Client: An arginine on a helix of my target, a Clostridia Rrf2 family protein, meets both chains of my antibody Fv.

The target: MRITHEADYAIRVAFCLAECGGKLGAKEISERTGVTLRFALKILRKLIQAEMVRSYKGANGGYELAKEPAEISMGAIIECIDGPITINHCLCNEFECTRVQSKSICNFRKVFGSVNTMIRDELYRVTLDQFLH

The starting design: VH: EVQLVESGGGLVQPGRSLRLSCTASGFTLKDYQMDWVRQAPGKGLEWVAEIISAPKGVHTEYAESVKGRFTISRDDSKSIVYLQMNSLRTEDTALYYCTREEDLDDEEDNDTITWVWGKGTTVTVSS VL: DIQMTQSPSSVSASVGDRVTITCRASQSVIFFLNWYQQKPGKAPKLLIYKADDLESGVPSRFSGSGSGTDFTLTISSLQPEDFASYFCQQYLSSPITFGGGTKVEME

The predicted pose of the binder on its target:
Amino acid sequence: MRITHEADYAIRVAFCLAECGGKLGAKEISERTGVTLRFALKILRKLIQAEMVRSYKGANGGYELAKEPAEISMGAIIECIDGPITINHCLCNEFECTRVQSKSICNFRKVFGSVNTMIRDELYRVTLDQFLH
Amino acid sequence: EVQLVESGGGLVQPGRSLRLSCTASGFTLKDYQMDWVRQAPGKGLEWVAEIISAPKGVHTEYAESVKGRFTISRDDSKSIVYLQMNSLRTEDTALYYCTREEDLDDEEDNDTITWVWGKGTTVTVSS
Amino acid sequence: DIQMTQSPSSVSASVGDRVTITCRASQSVIFFLNWYQQKPGKAPKLLIYKADDLESGVPSRFSGSGSGTDFTLTISSLQPEDFASYFCQQYLSSPITFGGGTKVEME
């Protein structure tokens, strides 16, 4: 499993907002995170769609977290950006293997499914507030 | 002044390839998100692909209808955006626009998308 | 994918008429919605961005309203140059999607 660069930078953007505790403009988010302005805006729209970030129009506008940092997990950010967390692409469709009826393949899929759930659950336990002072 | 000029369209048989070019002038290409948008005859607009600078190279995305067949790229030194179209199908027949995303300087908003459009180049995929 | 449903598909109107076009999103796009005008053989021209902000150089007879899922473009007094097709576009979620368009025709 490898987190994309986009997901990595989304974690940085979300944490930047958590550290601020209020609204920041996109230019300031870009400067603080080292993410280009255009890429930060793309990330912010995805986080807004997922209701982790709120956007405001006008002179006093900007971006802020829509939830408390304790309610925003690494798992949620990663899945918002990259889609469902899976450790093995070729085993994503568990229903297809049941009629082929290799019990060893079905058992391997069950084991990898269990491990995948453990990884996902652990990532969902890691929240932004854990990295704040 | 900002200009986008598309080229490379034409008539091509299904299963063949074609490369579109978008020559950009009046701005620094690498600083902007660039898109391809197409419009089939008598139909609405369909977004095709995007390319934007990322901290380590570029970020690209594709419409599901073209994913795996089309590749967007750019050459910043020549100020050209490309769309490589492989395994063309009759449903890819369209007018293809190159577009640039930009912020509006006159607005207080932090998240404004406007697009600058080229004139388009026509791709016809037919036997 | 967010589906954009635009209505009506066409409208017949006369110069001076008030024309109203609606756009509905299958899920909320907040205010991330643009309106375009397109004449035959020409690229789309931006009219309204962020639901209700008028693009520079666009006549004040054009206005936009709405948020969330329901949006409206209004032409308060139709002019001869306004006979064209109009499209909405959401840009909150990838893929960026467009409404099917509304053709405004002379009666």

Consultant: That is R45, which forms a salt bridge with heavy E101 and lies against heavy I113, light F32 and light L92. I mark antibody residues heavy or light, numbered sequentially along each chain; unmarked residues are the target's. Every structure and outcome here is a computed prediction, unconfirmed by experiment.

Client: What does light L92Y do in the first trial?

Consultant: Predicted affinity is lower, so the starting design remains the baseline, our best so far. The leucine rests against R45. A bulkier ring may fit poorly there, but the variant has no reliable pose to confirm that.

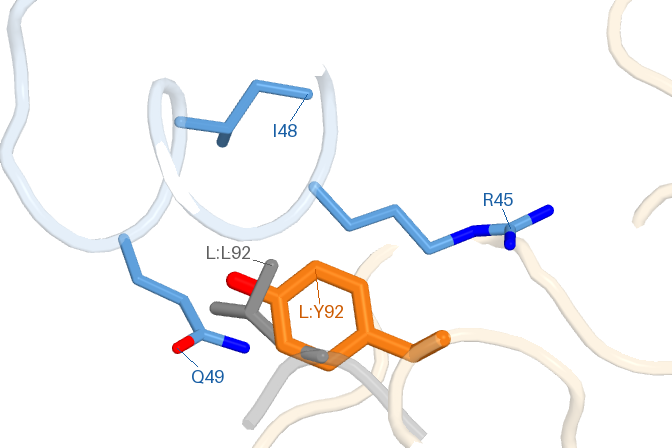
Light L92Y beside R45, I48 and Q49, with the old side chain gray, the new one orange and target residues blue. Dashes in these pictures mark polar contacts in a single prediction; some don't hold up in repeat predictions, and the text doesn't count them.

Client: And heavy E102D?

Consultant: Predicted affinity is about the same, and the baseline stays. Either acid only grazes R38. Neighboring heavy E101 gains a salt bridge to R38, without evident benefit.

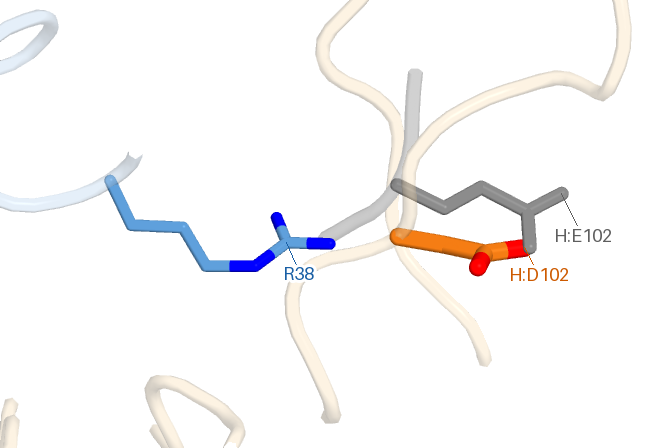
Heavy E102D near R38.

Client: What about heavy D31Q, K56I and H59Y together?

Consultant: They give far lower predicted affinity. In the baseline, heavy H59 sits against F39 and K42, while heavy D31 brushes R38 and heavy K56 brushes H5 and Y9. The histidine has the most contact to lose, but the new pose is uncertain and no mutation is isolated.

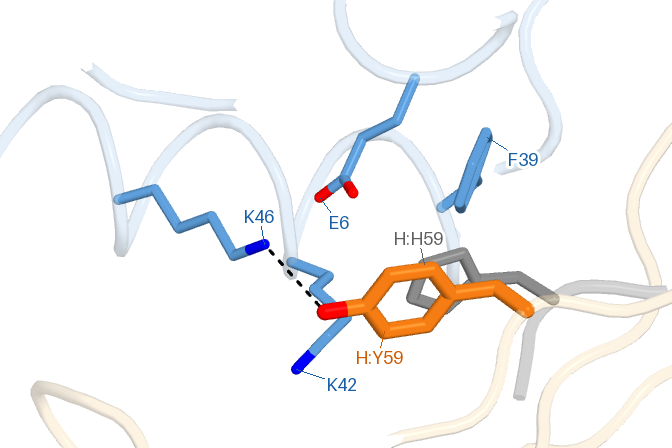
Heavy H59Y among E6, F39, K42 and K46.

Client: Suppose heavy I52P comes with light S93A?

Consultant: Predicted affinity is much lower, with no dependable pose. Heavy I52 normally covers R38 and F39, and light S93 hydrogen-bonds to Q49. Proline may distort the backbone, and alanine lacks serine's hydroxyl.

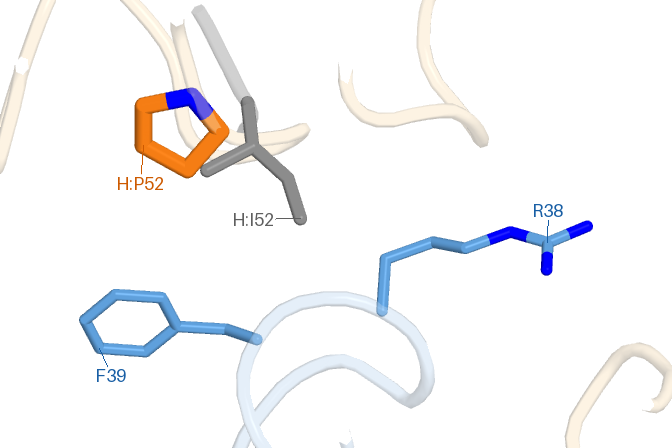
Heavy I52P, overlaid on the earlier pose, near R38 and F39.

Client: How does the trial of heavy L104P with light F32A and D53N fare?

Consultant: Far lower in predicted affinity. Alanine removes the ring lying against R45 and I48, and asparagine removes a charge paired with K57. Heavy L104 has no stable contact, though proline could reshape its loop. These are only possible causes, since the variant cannot be placed confidently.

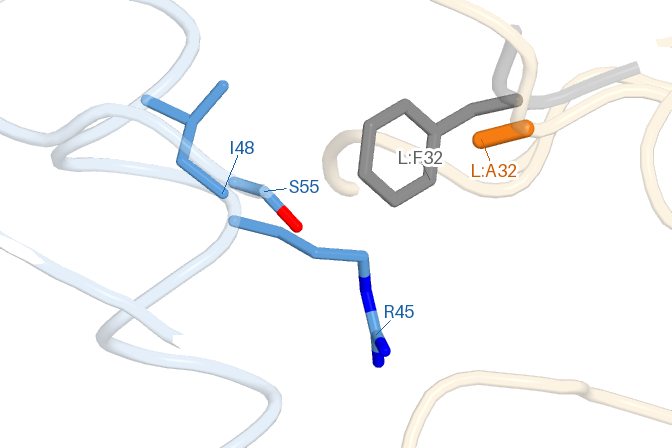
Light F32A, overlaid on the earlier pose, near R45, I48 and S55.

Client: What happens with light I30W?

Consultant: Predicted affinity hardly moves, so the baseline stands. Isoleucine just reaches I48, whereas tryptophan lies against I48 and R54. Extra contact here apparently adds little.

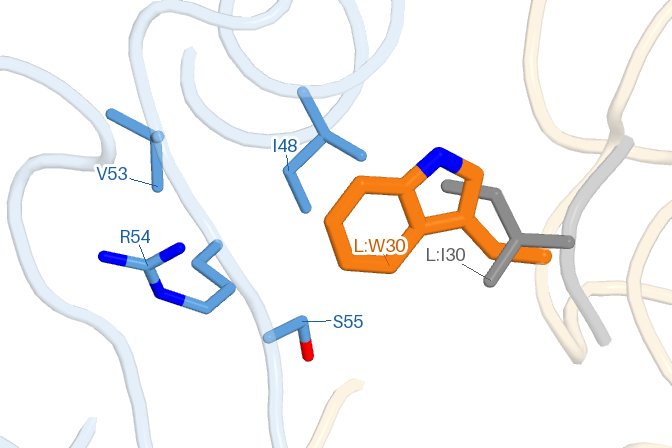
Light I30W beside I48, V53, R54 and S55.

Client: And heavy S53I and D111W with light S93N?

Consultant: That combination has much lower predicted affinity. The baseline has hydrogen bonds from heavy S53's backbone to T36, heavy D111 to Y63, and light S93 to Q49. Replacing a small acid with tryptophan could crowd the site, but without a trustworthy pose the cause stays open.

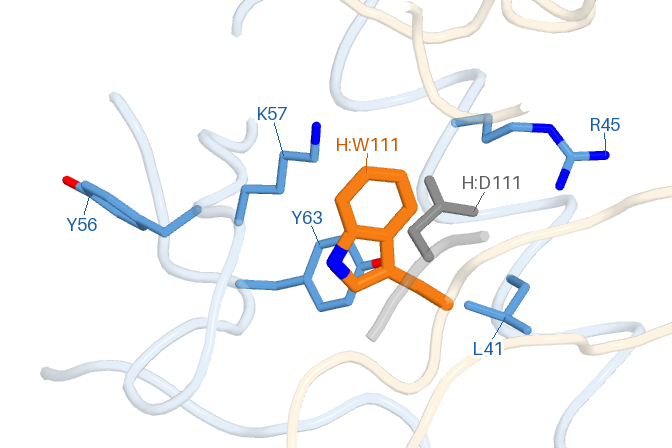
Heavy D111W among L41, R45, Y56, K57 and Y63.

Client: What if light L92Y accompanies heavy K56R and E108P?

Consultant: Predicted affinity is far lower, and the pose is unresolved. The original residues meet R45 (light L92), A59 (heavy E108) and, faintly, H5 and Y9 (heavy K56). Light L92Y alone costs less, suggesting that one or both heavy mutations add harm.

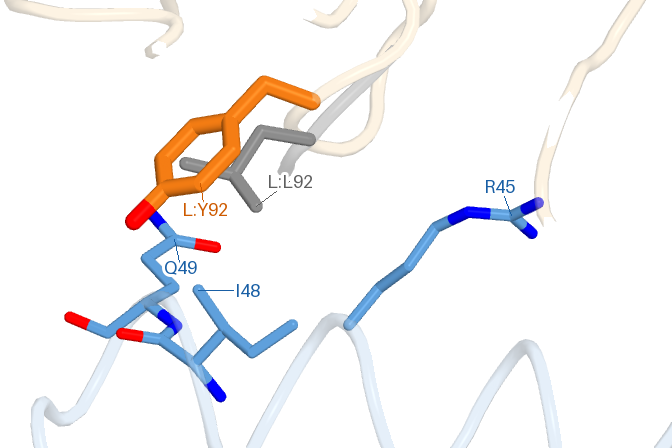
Light L92Y near R45, I48 and Q49.

Client: How about heavy D103Y with light F31Y and F32Y?

Consultant: Predicted affinity is higher, and all three enter the baseline. Both light rings keep packing, against S55 and K57 for position 31 and R45 for position 32, and both now hydrogen-bond to S55. Light Y31 also bonds to the backbone of Y56 and K57, so hydroxyls seem to suit this polar stretch. Heavy Y103 trades a salt bridge with R38 for hydrophobic contact with L37 and L41. Meanwhile, light Y32 eases off I48, and heavy A54 and P55 off F39. No single mutation can take the credit.

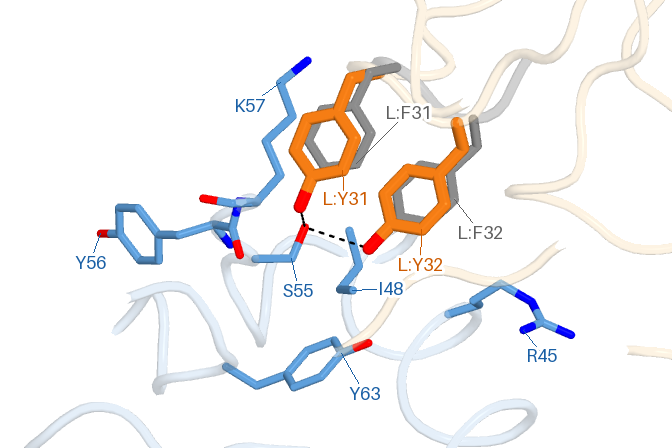
Light F31Y and F32Y with R45, I48, S55, Y56, K57 and Y63.

Client: What does heavy E102D do on this baseline?

Consultant: It leaves predicted affinity essentially unchanged and is not kept. Neither acid touches the target consistently.

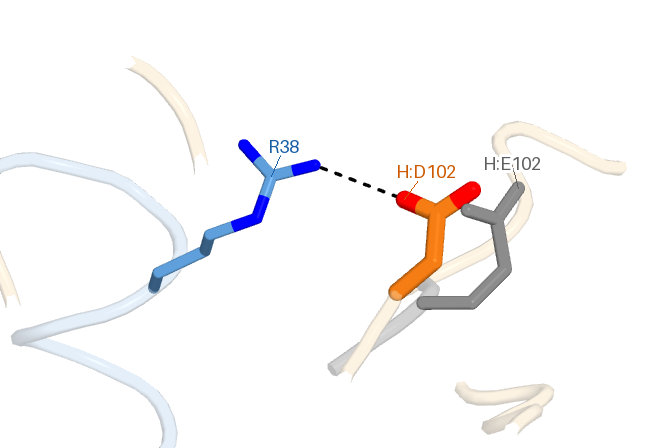
Heavy E102D shown with R38.

Client: And the trial with light Y32K, Y91A and S93R?

Consultant: Much lower predicted affinity, without a credible pose. In the baseline, light Y32 meets R45 and S55, light Y91's backbone bonds to R45, and light S93 bonds to Q49. Removing two rings while adding positive charges near an arginine plausibly combines lost packing with repulsion.

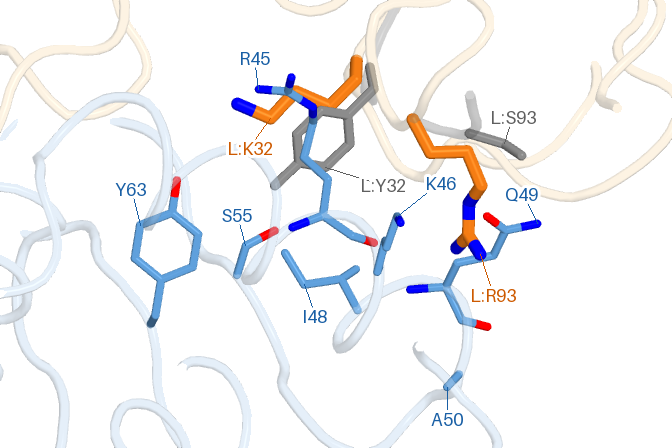
Light Y32K and S93R, overlaid on the earlier pose, near R45, K46, Q49 and S55.

Client: What comes of heavy D111K with light Y31F and L92V?

Consultant: Predicted affinity ends up far lower. Heavy D111 contacts Y63 and the backbone of A26, and lysine reverses its charge near a basic surface. Light Y31F removes a hydrogen-bonding hydroxyl, and light L92V shortens a side chain spanning R45, I48 and Q49. Any could contribute; the new pose is too uncertain to tell.

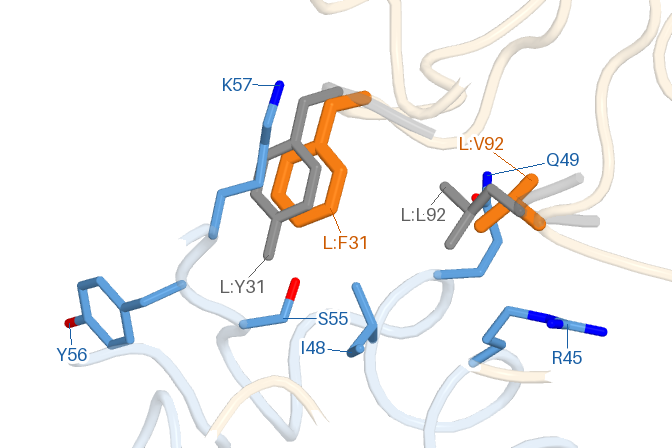
Light Y31F and L92V with R45, I48, Q49, S55, Y56 and K57.

Client: How do heavy D109I and light P95A compare?

Consultant: Their predicted affinity is higher, so both join the baseline. The aspartate skims G58, and the isoleucine also skims A26, G62 and Y63. Light position 95 has no steady contact either way. The benefit may be indirect: heavy D111 gains a salt bridge with R45 and heavy E61 regains one with K46, although heavy D111 stops packing against Y63 and light S93 loses its bond to Q49.

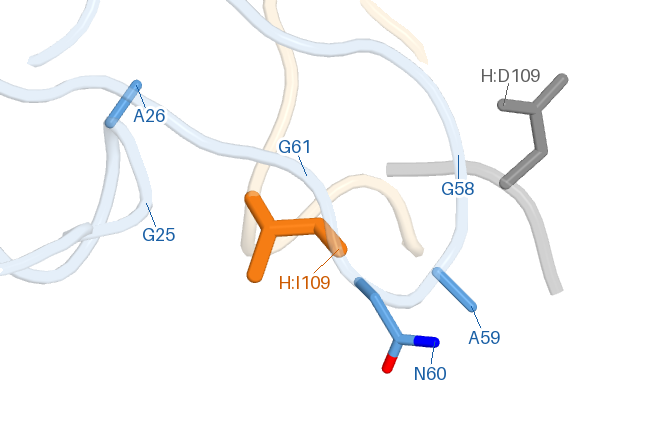
Heavy D109I near A26, G58 and G61, with the old binder overlaid on the new pose.

Client: What about light I30V?

Consultant: Predicted affinity is higher, and valine is carried forward. Both side chains only brush I48 and S55. Light Y32 now packs against I48, perhaps helping, but the contacts at position 30 do not explain the gain.

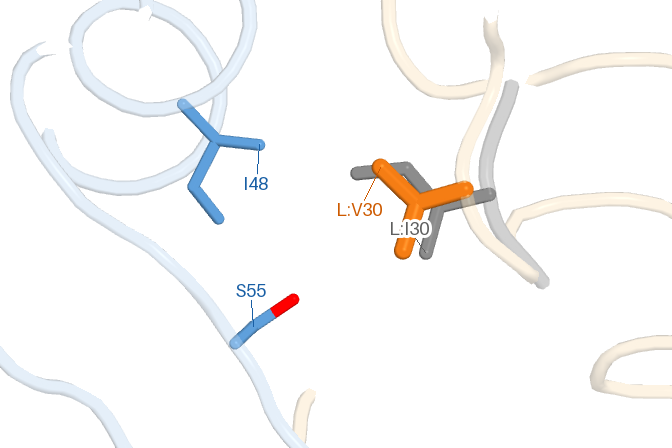
Light I30V beside I48 and S55.

Client: And heavy I109L?

Consultant: There is no appreciable change in predicted affinity, so isoleucine stays. In this baseline it shares a backbone hydrogen bond with A26 and rests on G61. Leucine merely grazes G25 and A26, while heavy E108 gains contact with G58, possibly compensating.

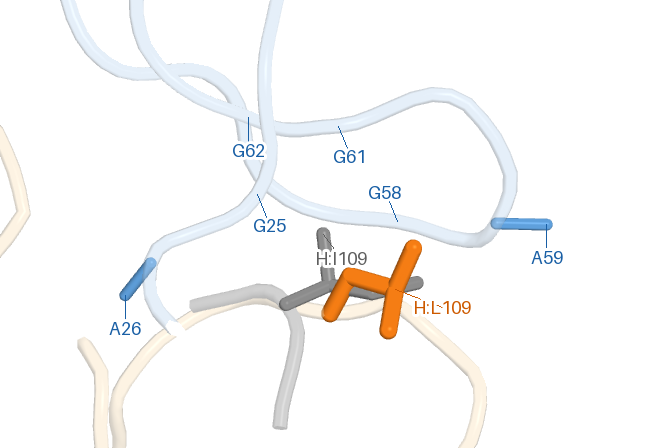
Heavy I109L near G25, A26, G58 and G61.

Client: Which design is best overall?

Consultant: The one carrying heavy D103Y and D109I with light I30V, F31Y, F32Y and P95A. Its predicted affinity is far higher than the starting design's, with moderate confidence in the modelled interface.

Its sequence: VH: EVQLVESGGGLVQPGRSLRLSCTASGFTLKDYQMDWVRQAPGKGLEWVAEIISAPKGVHTEYAESVKGRFTISRDDSKSIVYLQMNSLRTEDTALYYCTREEYLDDEEINDTITWVWGKGTTVTVSS VL: DIQMTQSPSSVSASVGDRVTITCRASQSVVYYLNWYQQKPGKAPKLLIYKADDLESGVPSRFSGSGSGTDFTLTISSLQPEDFASYFCQQYLSSAITFGGGTKVEME

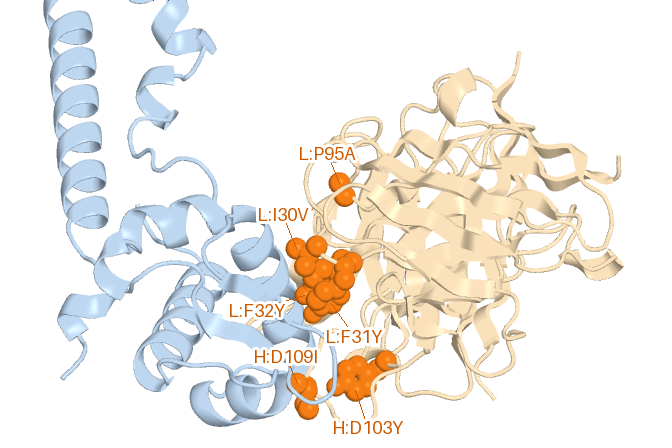
The whole final complex, with the target pale blue, the binder pale orange and side chains differing from the start as orange spheres.

Client: So what does this target want from a binder?

Consultant: The predictions favor acids facing its basic residues: heavy E50 at K42, heavy E61 at K46, heavy E108 at K27, heavy D111 at R45, and light D52 and D53 at K57. As a group, they favor tyrosines at light 31 and 32, packing while hydrogen-bonding to S55, and at heavy 103, against R38 and L41. Heavy I52 and H59 cover the helix around R38, F39 and K42. Leucine suits light 92, across R45, I48 and Q49, and valine suits light 30. Heavy 109 accepts isoleucine or leucine, and heavy 102 either acid.

They disfavor tyrosine at light 92. Less certainly, because these mutations come in combinations, they argue against removing the ring at light 32, adding positive charge near R45, placing a large side chain at heavy 111, or introducing proline into the contacting heavy loops.